Side-chain swaps in a minibinder against YvaM

The target is the AB hydrolase superfamily protein YvaM, from Bacillales.

Target sequence: MPMLDVDGNSLYYSVKGKGVPIVFIHPPVLTSVNFQYQMEELSEEFKVITFDIRGHGRSQYSRLPVTYPRIIEDIKHLLDHLKIKKAIICGYSTGGSIVLEYLLSCADRALGGIVIGGMSEVRDKYLKQKISLGISLAKKDAVPILALSISWSNSNTEKLFNKMFNEALKGDARNIEQYYHYSLHYNCTHQLEKINLPILLIYGKKDKPLYYYANLLHEKLPCTELKFIDHAKHQIPTKAANPLNESIKNFIHSQTV

Starting minibinder sequence: MTREQREAQRAFNEFLPLLEKALEEYKGNPNYTKEDIKLFRDFFFINFLQHQGLIGAGPEYQDLDDEQEEELRELFAEVLDTY

The predicted pose of the binder on its target:
């Protein structure tokens, strides 16, 4: 079971394949299991890297607060351990906000970014309410409820649901709350024009709640490609894995000479 | 019901046994109040509606109107309140 020690914290990760390295970042409550279809298919052409954020899944609980800068330092330590200077950074949902922050603060360690159903800020009442409820559940130590709801919405088979749920159940309530809290208050919208690396923006065509964020990112980012996946809702890595994986391949191929 | 509401009802019926089982463990636990159970139910409800694409985000996205949202809340609240 591949574990990396990051300043006394044991971090669970997985690497498969060779070629252009891609790091996948999961949102609160979920784990690296969310990217199993990316790991399976994309590893035929690329070096696919997944990890469990501190206090999630098989990664150890963190005494230090889980923040975007800390998650980014963990990614950099993981890349150093793997002897990788630069990677494509891919994030799902609030993990997409971490991609943006990584590209702002660590551009010298990135080849580009992929944002799947992500945002530069949380502005609308319903996303604020969902994240705020998540914070409240984590404060009440209701990880089973969080794990059940989020794993159900992100799984397309009973086998995947059981795997996701069992790993999400391992989550540390305090670290989950901290990740939600940071995500709720994160805003890099005024800095987006500073990101000069190429970014692929992917959204579900039925994920209407996110259209505002998709269009905002597309308007403000200097070097982007925006794609909507037909018939897809928010849970693209699992429920629209084939068109997502094809879009990722095309994007990375277009970045090579 | 609309086509979207029928699809949502089918998906909710698949989710319902799991939700019922999870809430039962909290309903019998003295460390959790009725207000906590309501909070847990509200999270399930909001996450479910957003998963189905029935409520929105962003100033430019048009959400369900108050009547439509209340109809969906009432539909799922009946099932949730039995547990």
């Amino acid at each position: 079971m591949p574990m990396l020690d990051v300043d006394g914290n044991s971090l669970y990760y997985s690497v498969k394949g060779k070629g252009v390295p891609i790091v996948f970042i999961h949102p609160p409550v979920l784990t690296s299991v969310n990217f199993q279809y990316q790991m399976e298919e994309l590893s035929e052409e690329f070096k696919v890297i997944t990890f469990d954020i501190r206090g999630h899944g098989r990664s150890q609980y963190s005494r230090l607060p889980v923040t975007y800068p800390r998650i980014i330092e963990d990614i950099k330590h993981l890349l150093d351990h793997l002897k990788i200077k630069k990677a494509i950074i891919c994030g799902y949902s609030t993990g997409g906000s971490i991609v943006l922050e990584y590209l702002l603060s660590c551009a010298d360690r990135a080849l580009g970014g992929i944002v799947i159903g992500g945002m530069s800020e949380v502005r609308d009442k319903y996303l604020k309410q969902k994240i705020s409820l998540g914070i409240s559940l984590a404060k009440k130590d209701a990880v089973p409820i969080l794990a059940l709801s989020i794993s159900w919405s992100n799984s397309n088979t009973e086998k995947l649901f059981n795997k996701m749920f069992n790993e999400a159940l391992k989550g540390d309530a305090r670290n989950i709350e901290q990740y939600y809290h940071y995500s709720l208050h994160y805003n890099c919208t005024h800095q987006l024009e500073k990101i000069n690396l190429p970014i692929l923006l992917i959204y579900g065509k039925k994920d209407k709640p996110l259209y505002y964020y998709a269009n905002l990112l597309h308007e403000k980012l200097p070097c982007t490609e925006l794609k909507f996946i037909d018939h897809a809702k928010h849970q693209i890595p699992t429920k629209a894995a084939n068109p997502l994986n094809e879009s990722i391949k095309n994007f990375i191929h277009s970045q090579t000479v | 019901m609309t086509r979207e509401q029928r699809e949502a009802q089918r998906a909710f019926n698949e989710f319902l046994p799991l939700l019922e089982k999870a809430l039962e463990e909290y309903k019998g636990n003295p460390n959790y109040t009725k207000e906590d159970i309501k909070l847990f139910r509200d999270f399930f409800f909001i996450n479910f509606l957003q998963h189905q694409g029935l409520i929105g985000a962003g100033p430019e996205y048009q959400d369900l109107d108050d009547e439509q949202e209340e109809e969906l809340r009432e539909l799922f609240a009946e099932v949730l309140d039995t547990y």

All structures and effects on binding described here are computed predictions, and none has been checked by experiment.

The first candidate makes the swap Tyr26Asp in the starting design, which serves as the template until a variant outranks it. Tyr26, in the binder's first helix, rests against target Ile145. The swap is predicted to destabilize the complex. The variant has no reliable modeled placement, but a short, charged aspartate is probably a poor substitute for an aromatic ring beside a hydrophobic isoleucine.

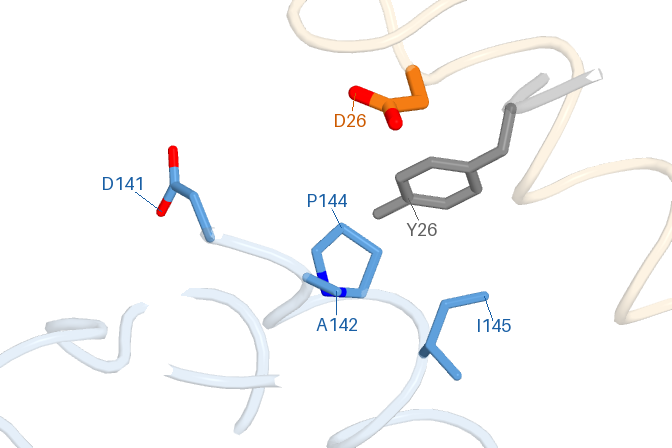
Tyr26Asp is overlaid on the template's pose, with the old side chain in gray, the new one in orange, and target Asp141, Ala142, Pro144 and Ile145 in blue. Each close-up shows one of several predicted models, with close polar atoms joined by dashes; the discussion ignores those that don't recur across predictions.

Phe48His changes a residue in the binder's second helix that lies against target Trp152. Predicted stability stays about the same, and the template is kept. The histidine finds no consistent partner. Meanwhile, binder Leu18 picks up Trp152, and binder His51 leaves that tryptophan and hydrogen-bonds to target Gln235. These adjustments may offset the lost ring contact.

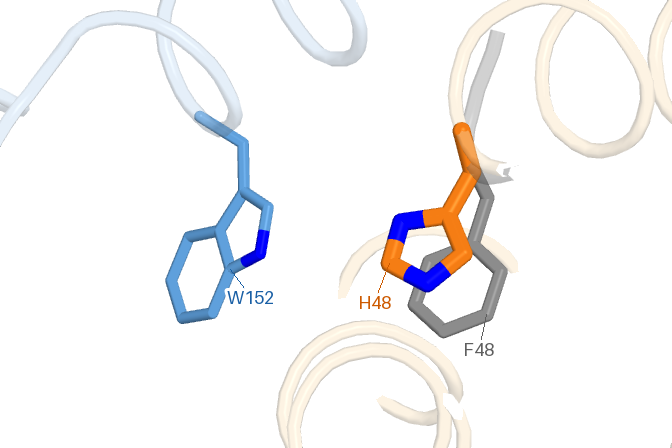
Phe48His is shown beside target Trp152.

The next candidate carries Phe43Leu, also in the second helix. The phenylalanine sits among target Leu133, Gly134, Leu137, Leu146, Ser149 and Ile150. Replacing it is predicted to destabilize the complex, so Phe43 stays. The new pose is too uncertain to read contacts from. Leucine is still hydrophobic, which suggests that this largely nonpolar pocket also needs the size and flat shape of the ring.

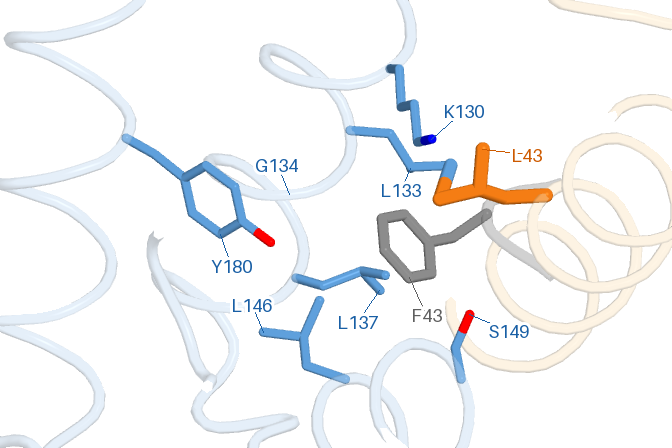
Phe43Leu is shown among target residues including Leu133, Gly134, Leu137, Leu146 and Ser149.

One helical turn along, Asn47Phe replaces a binder residue that hydrogen-bonds to target Lys130 and to both the side chain and backbone of target Ser149. The prediction is a destabilized complex, and the swap is dropped. No dependable pose emerges. A phenyl ring cannot supply the amide's hydrogen bonds, however, and it may also crowd this polar spot.

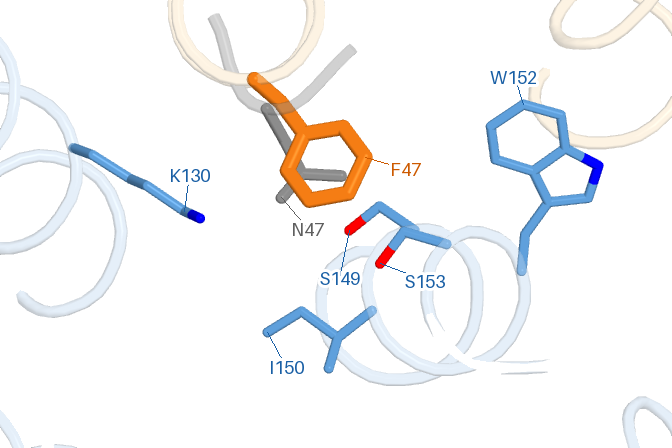
Asn47Phe appears with target Lys130, Ser149, Ile150, Trp152 and Ser153.

Tyr26Val returns to the first-helix tyrosine that touches target Ile145. This swap is predicted to destabilize the complex, and the template keeps its tyrosine. Where the variant sits is unclear. Since nonpolar valine and charged aspartate both fall short, charge alone is unlikely to be the explanation, and what both probably lack is the reach and broad surface of tyrosine.

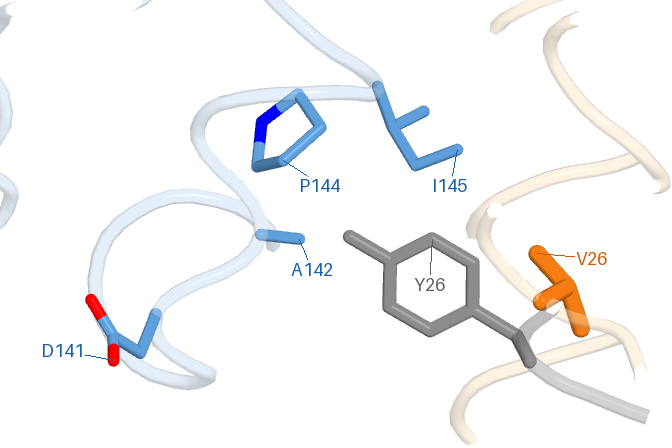
Tyr26Val is drawn near target Asp141, Ala142, Pro144 and Ile145.

In the loop after the binder's second helix, Ala57Leu enlarges a residue that contacts target Asp124 and Pro209. The complex is predicted to be about as stable as before, so alanine remains. The modeled arrangement is not trustworthy enough to show what the leucine does, and the extra bulk brings no evident benefit in this template.

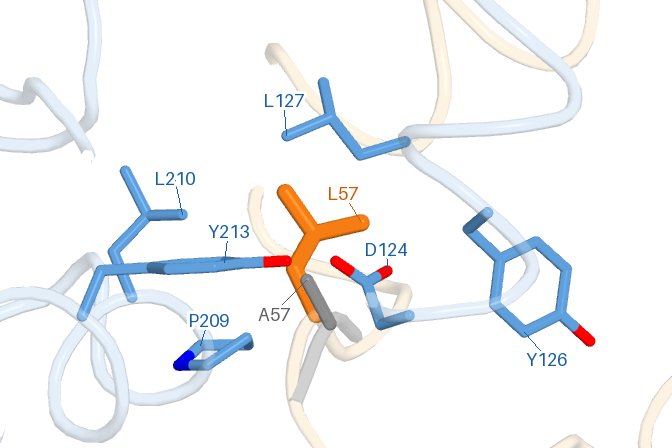
Ala57Leu is shown with target residues including Asp124, Tyr126, Leu127 and Pro209.

Glu69Ile alters a position in the binder's third helix that has no lasting contact with the target. It makes little difference to predicted stability and is not carried forward. This variant also lacks a reliable pose, although a neutral result is plausible for a side chain outside the interface.

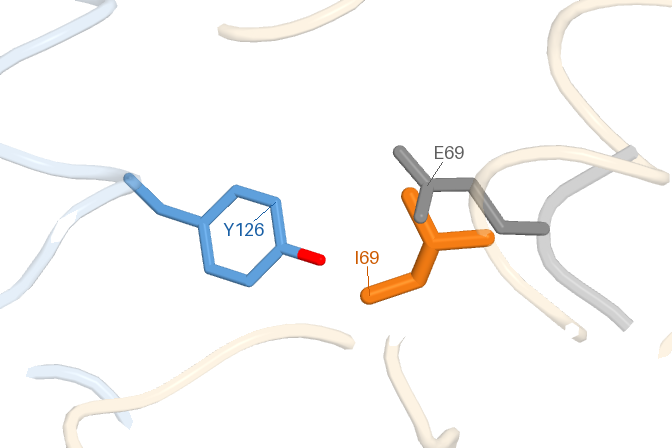
Glu69Ile is drawn with target Tyr126.

Tyr32Gly removes the side chain from a residue in the loop between the binder's first two helices, where the tyrosine hydrogen-bonds to the backbone of target Lys140. The swap is predicted to destabilize the complex and is set aside. The variant cannot be placed with confidence, but losing the tyrosine probably removes an anchor, and glycine may also make the loop more flexible.

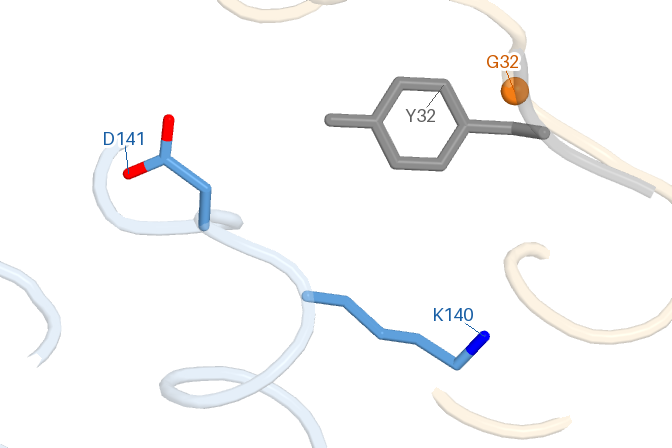
Tyr32Gly appears next to target Lys140 and Asp141.

With Asp42Phe, an aromatic ring replaces a second-helix aspartate that only grazes target Leu133. Predicted stability is essentially unchanged, and so the template stands. The phenylalanine makes no persistent target contact. Elsewhere, binder Leu19 meets target Leu148, binder Gln50 meets target Tyr126, and binder Gln52 forms a backbone hydrogen bond with target Lys233. Added contacts in a model do not necessarily mean a better design.

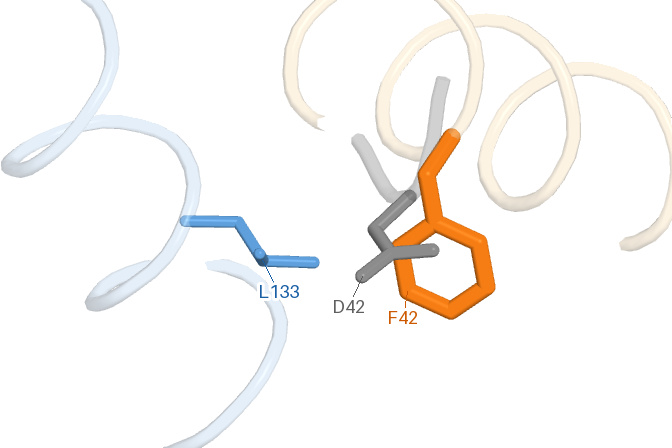
Asp42Phe is shown beside target Leu133.

Phe44Thr changes a second-helix residue whose ring lies against target Ile145, Leu148 and Ser149. This candidate is predicted to stabilize the complex greatly, and it becomes the template. The threonine only brushes Ile145 and Ser149, but the interface shifts around it. Binder Asn47 gains a hydrogen bond to target Ser153, while binder Glu14 and Leu18 take over from Phe48 and His51 against target Trp152. One reading is that the ring was too bulky here, and that a smaller side chain lets the helices settle more favorably.

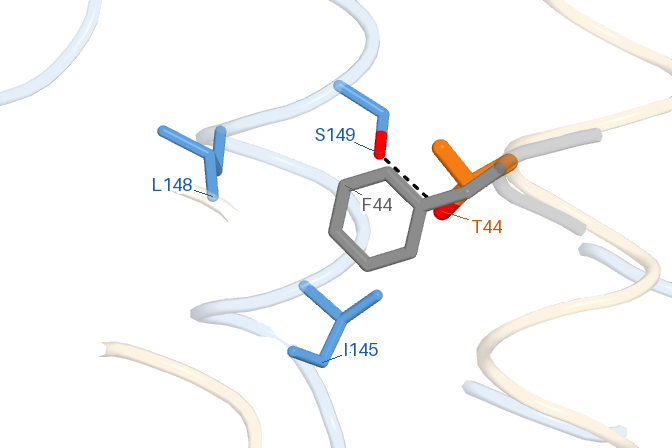
Phe44Thr is drawn with target Ile145, Leu148 and Ser149.

Ala57Leu is now tried on the template containing Thr44. Here the binder's alanine touches target Asp124 and shares a backbone-to-backbone hydrogen bond with target Pro209. This time the swap is predicted to destabilize the complex, and it is not kept. Leucine contacts target Tyr126 and Pro209, but the hydrogen bond and the Asp124 contact disappear. Binder Phe48 replaces Glu14 and Leu18 at target Trp152, and binder Gln50 bonds to target Lys130. The larger side chain may disrupt a close backbone approach that the starting design lacked, which would explain why the same swap was neutral there.

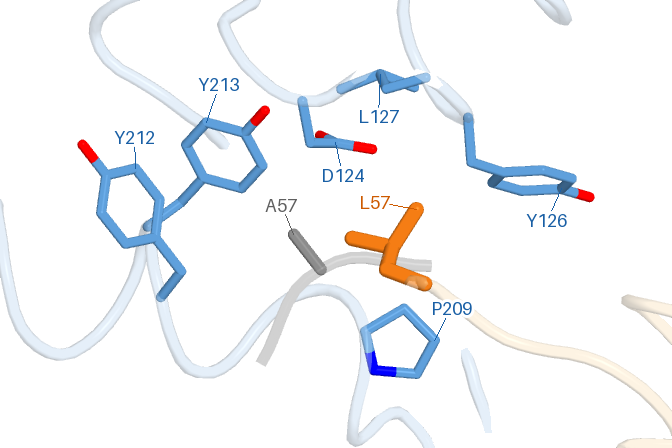
Ala57Leu appears among target residues including Asp124, Tyr126, Pro209 and Tyr212.

Back in the second helix, Phe40Met replaces a ring that contacts target Leu137, Lys140, Ala142 and Ile145. The swap is predicted to stabilize the complex and joins Thr44 in the template. Methionine keeps only Leu137 and Ile145. Nearby, binder Asp42 comes against target Leu133, while binder Leu39 loses target Ser136 and Leu137. A flexible nonpolar chain may fit this hydrophobic patch more comfortably than a rigid ring, even though it touches less of the target.

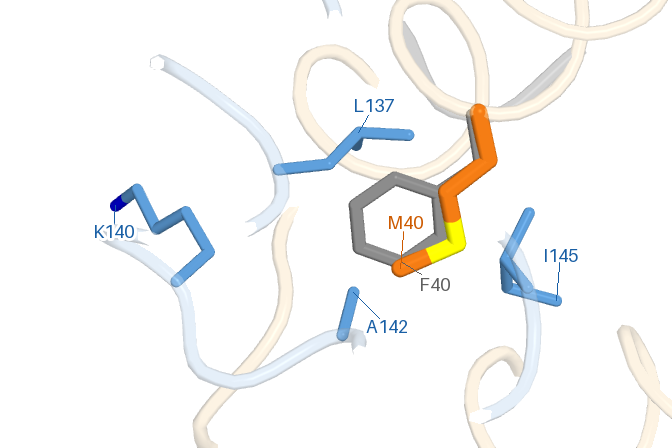
Phe40Met is shown with target Leu137, Lys140, Ala142 and Ile145.

His51Ser lies toward the end of the same helix. In the current template, the histidine hydrogen-bonds to target Lys130 and Gln235 and leans on target Ser153 and Gln235. A stabilized complex is predicted, so Ser51 is carried forward with Met40 and Thr44. The serine makes only glancing contact with target Ser153, Lys233 and Gln235, but binder Asn47 regains its hydrogen bond to the backbone of target Ser149. The smaller residue may give Asn47 room to adopt a better geometry.

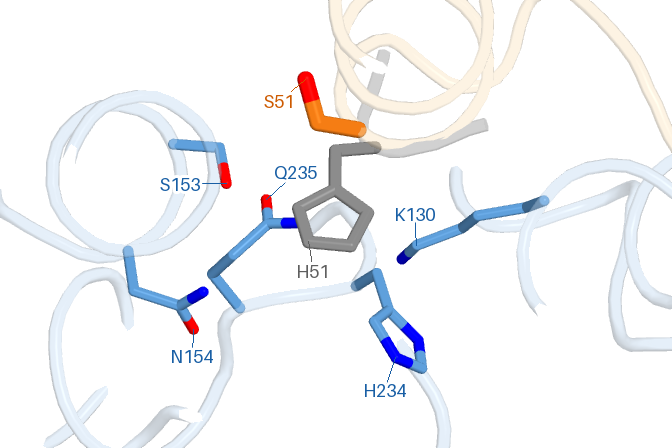
His51Ser is drawn near target Lys130, Ser153, Asn154, His234 and Gln235.

Glu25Gln removes the charge from a first-helix residue with no regular partner on the target. The candidate is predicted neither to stabilize nor to destabilize the complex appreciably, and glutamate stays. The glutamine just reaches target Pro144, suggesting a peripheral position where charge matters little.

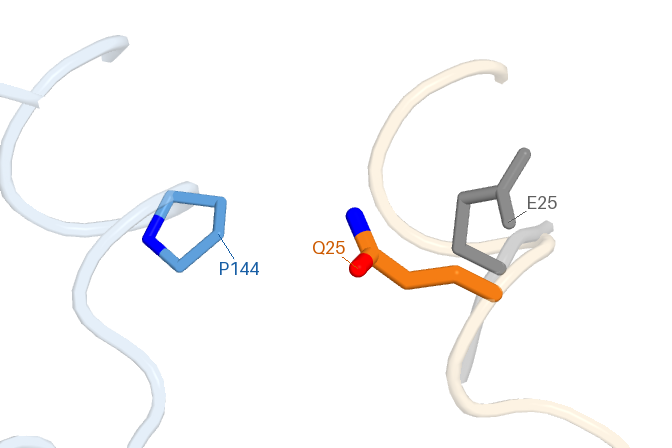
Glu25Gln appears beside target Pro144.

Asp65Ile puts a branched nonpolar side chain in the binder's third helix, replacing an aspartate that makes no sustained target contact. The swap is predicted to stabilize the complex by a wide margin, and this candidate becomes the template. The isoleucine does not engage the target either. In the first helix, binder Ala11, Leu19 and Glu25 gain contacts with target Trp152, Leu148 and Pro144, respectively. Binder Phe15 loses target Leu148, binder Leu64 loses target Tyr126, and binder Gln52 gives up a hydrogen bond to target Lys233. The contacts offer no direct explanation for so large an effect, though the swap may alter how the binder's own helices fit together.

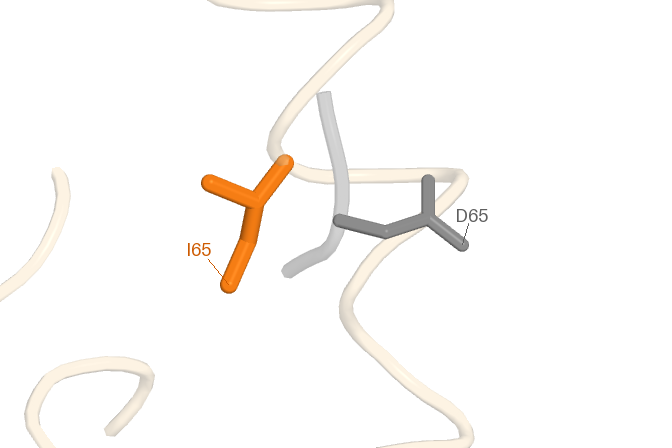
Asp65Ile is shown with the previous binder overlaid on the new pose, and no target residue is near enough to be drawn.

The best design overall is Phe40Met/Phe44Thr/His51Ser/Asp65Ile. Its interface is modeled with confidence, and its complex is predicted to be far more stable than that of the starting design.

Final minibinder sequence: MTREQREAQRAFNEFLPLLEKALEEYKGNPNYTKEDIKLMRDFTFINFLQSQGLIGAGPEYQDLIDEQEEELRELFAEVLDTY

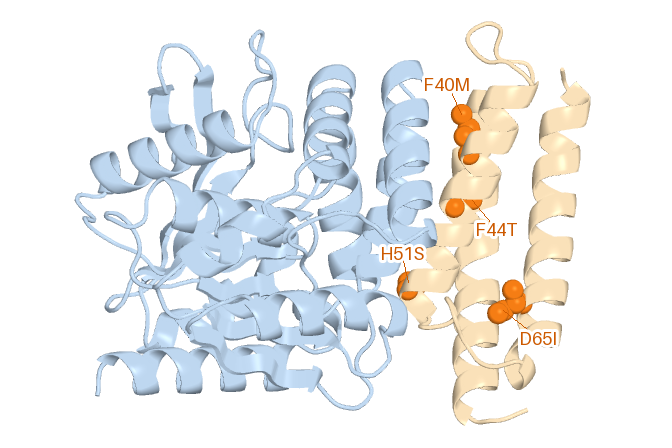
The whole final complex has the target in pale blue and the binder in pale orange, with orange spheres marking side chains that differ from the start.

For this target, the predictions favor a binder whose second helix carries the interface through a hydrophobic anchor and a polar one. Binder Phe43 fills the pocket around target Leu133, Leu137, Leu146 and Ile150, where its ring does better than leucine. Binder Asn47 hydrogen-bonds to target Lys130, Ser149 and Ser153, where its amide does better than phenylalanine. Around these anchors, smaller or more flexible side chains are preferred to the original rings: methionine at binder position 40 and threonine at 44, both against target Ile145, and serine at 51, against target Ser153.

Outside that helix, the predictions favor keeping binder Tyr32, which bonds to the backbone of target Lys140 and Asp141, and binder Tyr26, although it has no clear target contact in the final model. They also favor a small alanine at binder position 57 and, apparently indirectly, isoleucine over aspartate at 65. The final model includes a salt bridge from binder Asp36 to target Lys140, and nonpolar first-helix residues covering target Leu148, Trp152 and Phe161, but no swap tests those binder residues. The changes to avoid, according to the predictions, are shrinking the aromatic residues at binder positions 26, 32 and 43, giving up the hydrogen bonds at 47, and placing bulky side chains at 44, 51 or 57.